Side-chain edits in a minibinder against a Streptosporangium lipocalin-like protein

A surface built from β-strands and their connecting loops poses a mixed chemical problem: a binder must cover nonpolar side chains while accommodating the charged groups and exposed backbone beside them. The site on the lipocalin-like domain-containing protein from Streptosporangium was of this kind, with aliphatic and aromatic residues lying among acidic side chains and glycine-containing loops.

Target sequence: MDLVGAWRLVEWRIAHAGGRISHPFGRDAVGLLCYTSDGYMSATVARAGRPPLRGTGSRQACPQEQAEAFASFFCCSGRYEARDGQVAHDVEMALDPAVTGTIQIHELNFDGDRLILAAVEDGGWHTLIWRRG

Starting 88-residue minibinder: MKRIELEETYISPNGEELKVEATLEVLEFGKRRWIAYRLTATVTRDGKSYTRKFAVNESAPPDPDDDEELLAFADAILAAALEAIAAQ

Co-folded model of the target and the binder:
Amino acid sequence: MDLVGAWRLVEWRIAHAGGRISHPFGRDAVGLLCYTSDGYMSATVARAGRPPLRGTGSRQACPQEQAEAFASFFCCSGRYEARDGQVAHDVEMALDPAVTGTIQIHELNFDGDRLILAAVEDGGWHTLIWRRG
Amino acid sequence: MKRIELEETYISPNGEELKVEATLEVLEFGKRRWIAYRLTATVTRDGKSYTRKFAVNESAPPDPDDDEELLAFADAILAAALEAIAAQ
Repeated sequence: MDLVGAWRLVEWRIAHAGGRISHPFGRDAVGLLCYTSDGYMSATVARAGRPPLRGTGSRQACPQEQAEAFASFFCCSGRYEARDGQVAHDVEMALDPAVTGTIQIHELNFDGDRLILAAVEDGGWHTLIWRRG
Repeated sequence: MKRIELEETYISPNGEELKVEATLEVLEFGKRRWIAYRLTATVTRDGKSYTRKFAVNESAPPDPDDDEELLAFADAILAAALEAIAAQ
């Protein structure tokens, strides 16, 4: 199986202590994950149907609308390496500046035409399921 | 490559007792020698075993050269991983 190319998000779920399942951006979240043959990656994930901000640009929107737009969108880009069933994303840029400069690692599995990325983070088990775009 | 081994008994929410063996691996990743962590946990129930692997992303990872920090980290991550296995 080959990582290179574009992938569309099918589902992002988190399993929590006690067995509760949540979907951070809803069951219908959207996303695009790209891996290039020369070692770069870019990922975006968003809540579906995000309302546009009012006004002529984001700077004219109220702080609550800006915060909601920020909280319903994830992005990062940088370099990647894959080995031993894992992929590491060396994040060079991200929506959340605290993520910039971090290494984000996921267990990497292929299931049919699906790419499954999974990791334990902050006490939850995150699963992201992708299909070729 | 460093390995820390654990054995625990897990009591599921419905009271079932499960024997768990786990290994935390400290891996060097890529040419910059990024440090990665993988937990492999094997749960045995009624003589049958199921094994899962977990990549670990935590904001404050342990010193890979400190065995006591690694053991504490592995124990905490195993607890989270067992909840994920139980949720399946």

All structures and outcomes described here were predicted by computation, and none was checked by experiment. Each variant was made from, and compared with, the best design up to that point, called the template.

In the starting model, binder A55 in strand 4 and N57 in the following loop formed backbone hydrogen bonds with target V120. Binder F29 and W34 lay against the region around target A88, while binder F54 and the helix residue A84 met target W125.

R52Q, in binder strand 4, left the modelled interaction about as strong as before. Both arginine and glutamine only grazed target W125, so the positive charge appeared to contribute little there. The starting design remained the template.

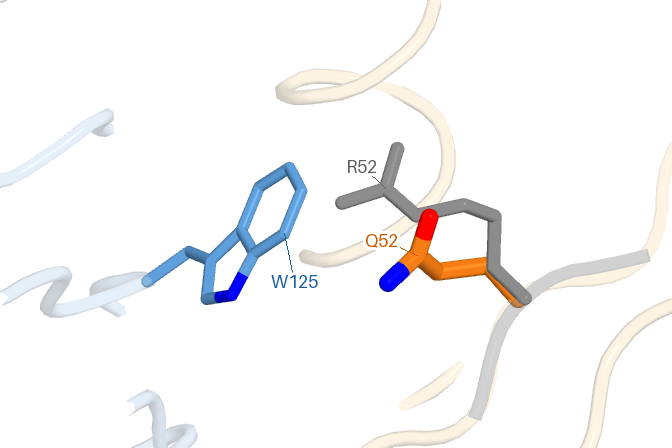
Binder edit R52Q beside target W125, with the old side chain in gray, the new one in orange and the target residue in blue. Only one of the repeated predictions is pictured each time, with dashes for its possible hydrogen bonds; the text follows the consensus of the predictions, so the two can differ.

L27Y, in strand 2, made the modelled interaction much stronger. Leucine had made no consistent contact with the target, whereas tyrosine hydrogen-bonded to target Q86; elsewhere, binder E83 gained packing against target G18. The longer, hydroxyl-tipped side chain probably helped by giving an idle position a polar partner. Y27 was carried forward.

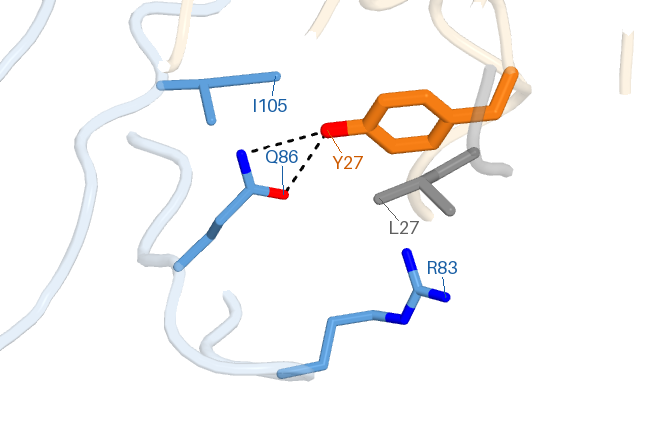
Binder edit L27Y with target R83, Q86 and I105.

A55S, in strand 4, was computed to be roughly neutral and was not kept. Serine preserved alanine's packing against target I105, H106 and E107 and its backbone hydrogen bonds, and added side-chain hydrogen bonds to target Q86 and E107. A hydroxyl must shed water to enter an interface, and the new bonds may only have repaid that cost.

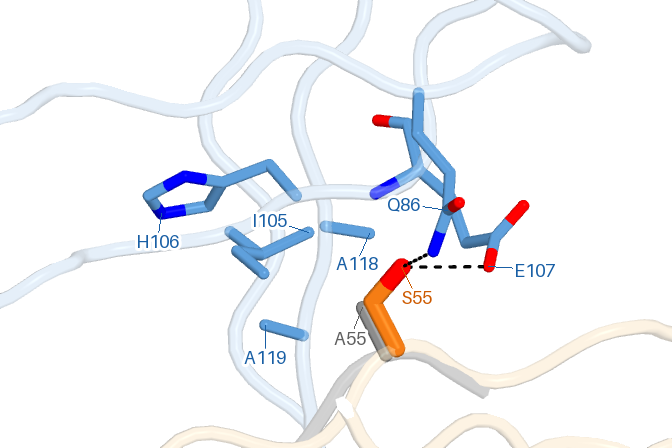
Binder edit A55S with target Q86, I105, H106 and E107.

With W34Y, in strand 3, the modelled interaction hardly changed. Tryptophan had rested on target I103 in the template; tyrosine kept that contact, reached target A88 and D90, and hydrogen-bonded to the aspartate. The additional contacts brought no evident advantage, and W34 stayed.

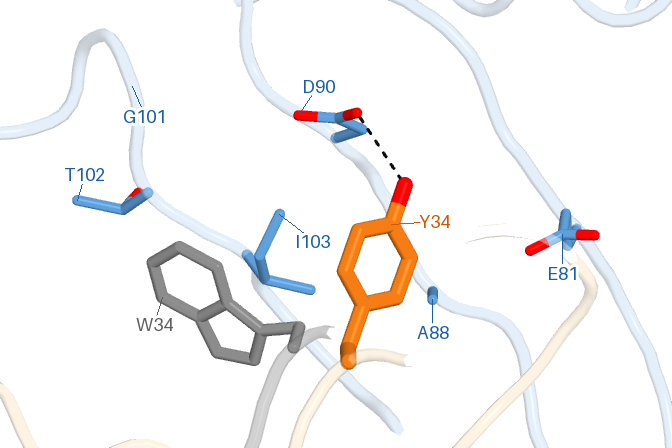
Binder edit W34Y with target A88, D90 and I103.

F29M, in strand 2, weakened the modelled interaction. Phenylalanine had lain against target E81, R83 and A88, whereas methionine shifted to target Q86, A88 and I105. A flat, rigid ring plausibly covered the aliphatic stems of the glutamate and arginine better than a flexible thioether could. The template retained F29.

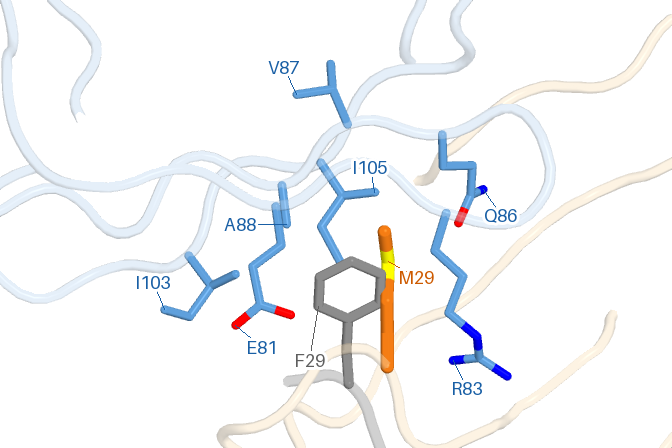
Binder edit F29M with target E81, R83, Q86, A88 and I105.

R38E in strand 3, combined with R52L in strand 4, was computed to be strongly unfavorable. Binder R38 had formed a salt bridge with target E107, hydrogen-bonded to the backbone of target D84 and leaned on target Q86. Glutamate lost all of these and placed a negative charge near E107. Binder L52 gave up a marginal contact with target W125, and binder A84 also lost its packing there, while new contacts from binder Y27, W34 and K53 did not compensate. Charge reversal beside an acidic residue was the likelier cause, although neither edit was tested alone. Both were discarded.

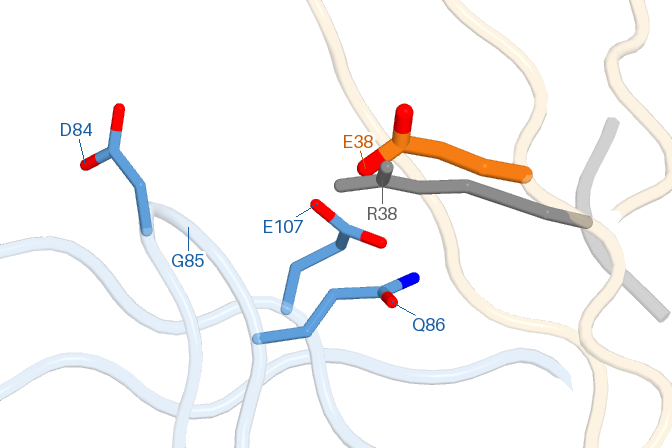
Binder edit R38E with target D84, G85, Q86 and E107.

A80I, in helix 1, strengthened the modelled interaction. Alanine had scarcely reached target G123, but isoleucine packed against target V120, G123, G124 and W125. Binder E58 also gained a hydrogen bond to the backbone of target G123, while binder F54 lost contact with target V120. Glycines leave the backbone accessible, and the larger nonpolar side chain probably filled space over this turn. I80 joined Y27 in the template.

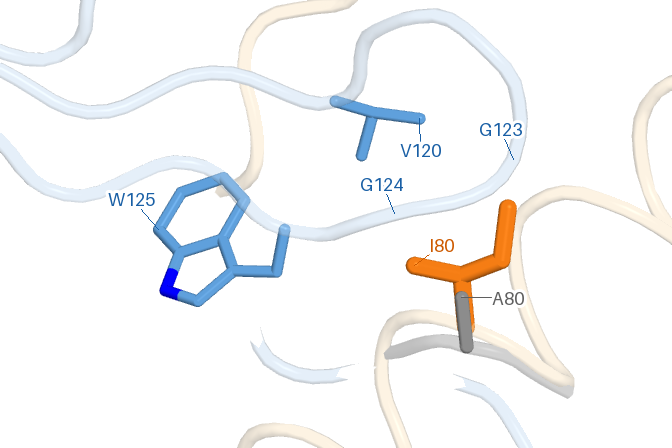
Binder edit A80I with target V120, G123, G124 and W125.

The helix edits A81I and A84I together produced no appreciable change in the modelled interaction. Binder position 81, previously without a stable contact, now met target V120, and position 84 moved from target W125 to A15 and H16. However, binder I77 and I80 lost their packing on target V120, and I80 also left target G124. New contacts seemed to replace existing ones, and the pair was not adopted.

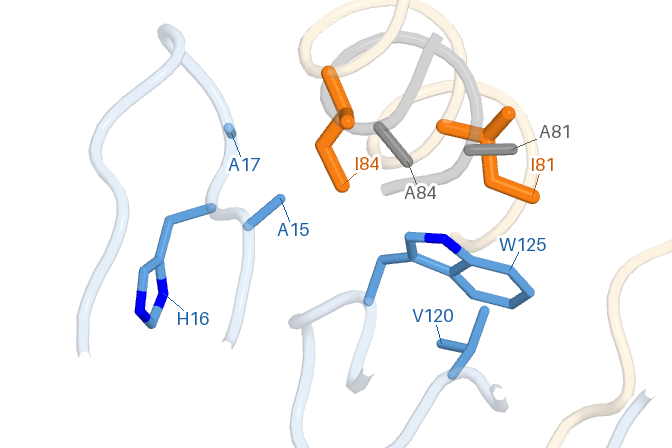
Binder edits A81I and A84I with target A15, H16, V120 and W125.

A84I alone was computed to be about neutral. The isoleucine kept target W125 and added target A15, but binder I77 lost target V120, and binder I80 lost target G124 and W125. Neighboring helix side chains may have been competing for the same limited surface. The template kept A84.

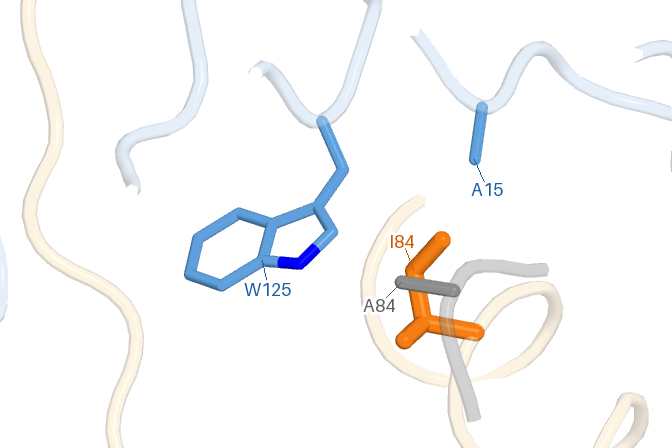
Binder edit A84I with target A15 and W125.

Pairing W34D in strand 3 with A72E in the helix left the modelled interaction essentially unaltered. Aspartate still touched target I103, and binder position 72 had no persistent target contact as either residue. Binder F29 exchanged target Q86 for I103, and binder K31 lost its backbone hydrogen bond to target E81. Neither edit was retained.

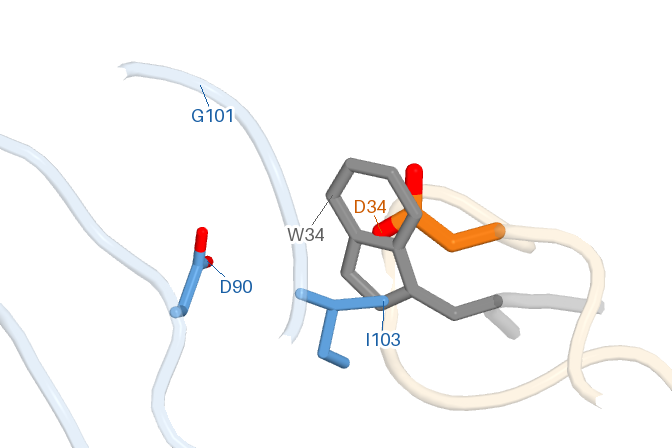
Binder edit W34D, from the variant with A72E, with target D90, G101 and I103.

W34D on its own made the modelled interaction neither clearly stronger nor clearly weaker. Contact with target I103 again persisted, and the bond between binder K31 and target E81 again disappeared. Since tryptophan, tyrosine and aspartate performed similarly, a large aromatic group appeared unnecessary at this position. The template was unchanged.

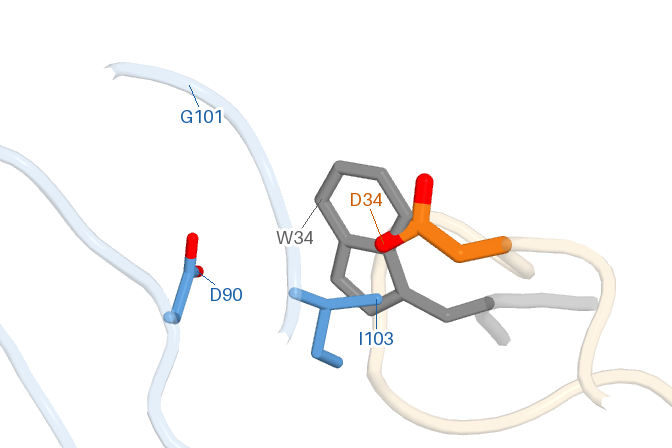
Binder edit W34D with target D90, G101 and I103.

When I80N and E83D were introduced together in the helix, the modelled interaction became much weaker. Asparagine only brushed target A17 and G123, giving up isoleucine's packing across the turn. The shorter D83 hydrogen-bonded to the backbone of target G18 instead of G19 and lost glutamate's packing on target H16, A17 and G18; binder A84 also lost target W125. Reduced nonpolar coverage would fit the earlier A80I result, but the two contributions could not be separated. The variant was set aside.

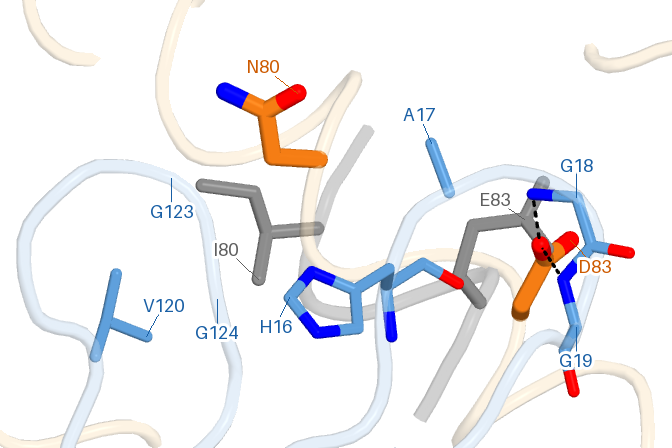
Binder edits I80N and E83D with target H16, A17, G18, G19, V120 and G123.

Y27D in strand 2, together with E83S in the helix, was computed to be close to neutral and was not carried forward. Aspartate traded tyrosine's hydrogen bond to target Q86 for a salt bridge with target R83. Serine covered less than glutamate had, but still met target A17 and bonded to the backbone of target G18. Among other shifts, binder E28 gained a backbone hydrogen bond to target R83, and binder R38 lost its bond to target D84. Position 27 may therefore have accepted different polar partners, although opposing effects of the two edits could not be excluded.

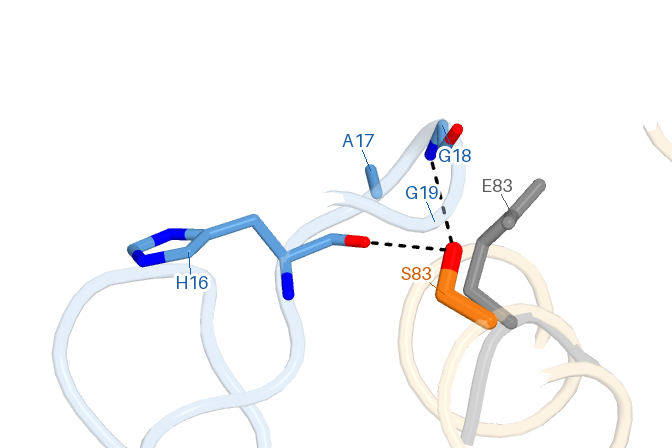
Binder edit E83S with target H16, A17, G18 and G19.

K53R, in strand 4, had little effect on the modelled interaction. Lysine and arginine each made only glancing contact with target E107 and W125, so exchanging one cation for another created no salt bridge. K53 remained in the template.

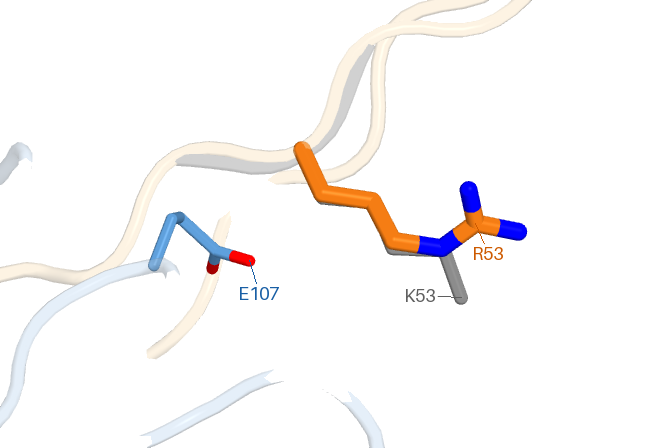
Binder edit K53R with target E107.

V56I, in the loop after strand 4, combined with A81I in the helix, was computed to be favorable. Binder I81 packed against target W125, which alanine had not reached, while I56 touched target V120 more lightly than valine had. Binder R52 settled against target W125 and binder F54 regained target V120, although binder E58 and E83 lost hydrogen bonds to the target backbone. Better overall packing around the valine and tryptophan was a plausible explanation. Neither edit could take the credit alone, particularly as A81I had brought no gain alongside A84I. Both entered the template.

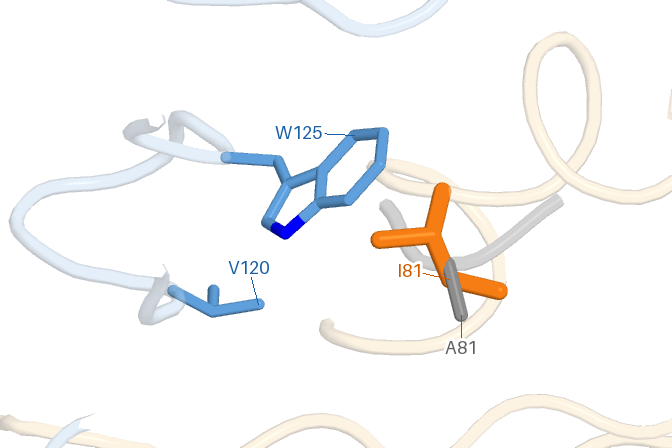
Binder edit A81I with target V120 and W125.

With K31R in a loop and I77L in the helix, the modelled interaction got weaker. Arginine kept the backbone hydrogen bond to target E81, leucine kept the packing on target V120, and binder E83 regained a hydrogen bond to target G19. The contacts did not explain the decline, and neither edit was kept.

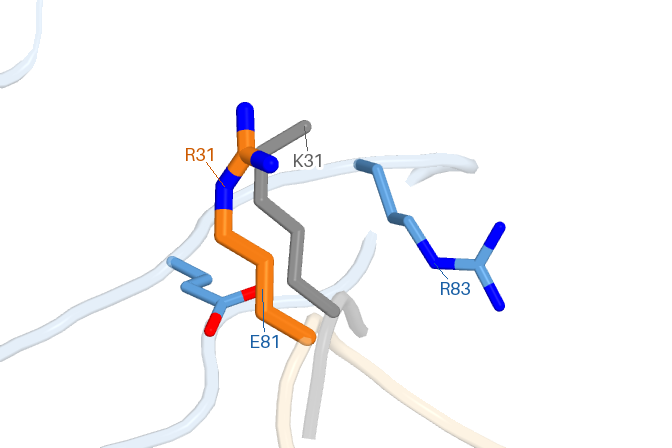
Binder edit K31R with target E81 and R83.

K53L in strand 4 and E58Y in the following loop were jointly computed to be unfavorable. Leucine, like lysine, barely reached the target. Tyrosine removed a negative charge near target D122, packed along target V120, E121 and D122, and bonded to the backbone of target G123, while binder S59 gained hydrogen bonds to target D122. Yet binder R38 lost its contacts with target D84, Q86 and E107. That loss may have outweighed the local gains, though it could not be assigned to either edit. The template stood.

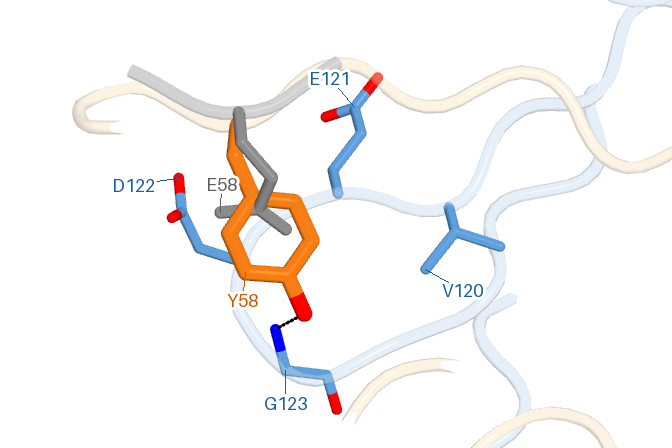
Binder edit E58Y with target V120, E121, D122 and G123.

The best design overall thus carried L27Y, V56I, A80I and A81I. Its modelled interaction was much stronger than that of the starting design, and its interface was predicted with confidence.

Final sequence: MKRIELEETYISPNGEELKVEATLEVYEFGKRRWIAYRLTATVTRDGKSYTRKFAINESAPPDPDDDEELLAFADAILAIILEAIAAQ

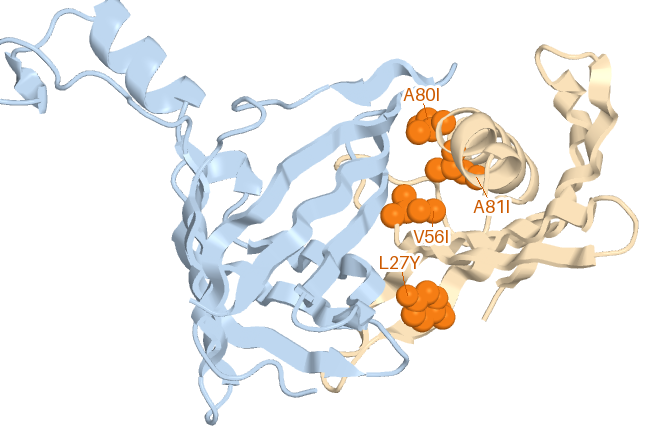
The final complex, with the target in pale blue, the binder in pale orange and the side chains that differ from the start as orange spheres.

Taken together, the predictions favored a binder that held backbone hydrogen bonds from A55 and N57 to target V120 and supported them with two kinds of contact. One was largely polar: a side chain at binder position 27 able to reach target Q86 or perhaps R83, and arginine at 38 facing target E107, with phenylalanine at 29 covering the adjacent strands. The other was nonpolar: binder F54, I77, I80 and I81, the last introduced with I56, enclosing target V120, W125 and the turn between them. Alanine sufficed at binder positions 55 and 84, and the single substitutions tried at 34, 52 and 53 mattered little. The predictions disfavored methionine at binder position 29, the seemingly conservative K31R and I77L pair, and combinations that made position 38 acidic, disengaged its arginine, or made position 80 polar while shortening 83. Extra contacts often brought no predicted benefit, especially when established ones were lost in exchange.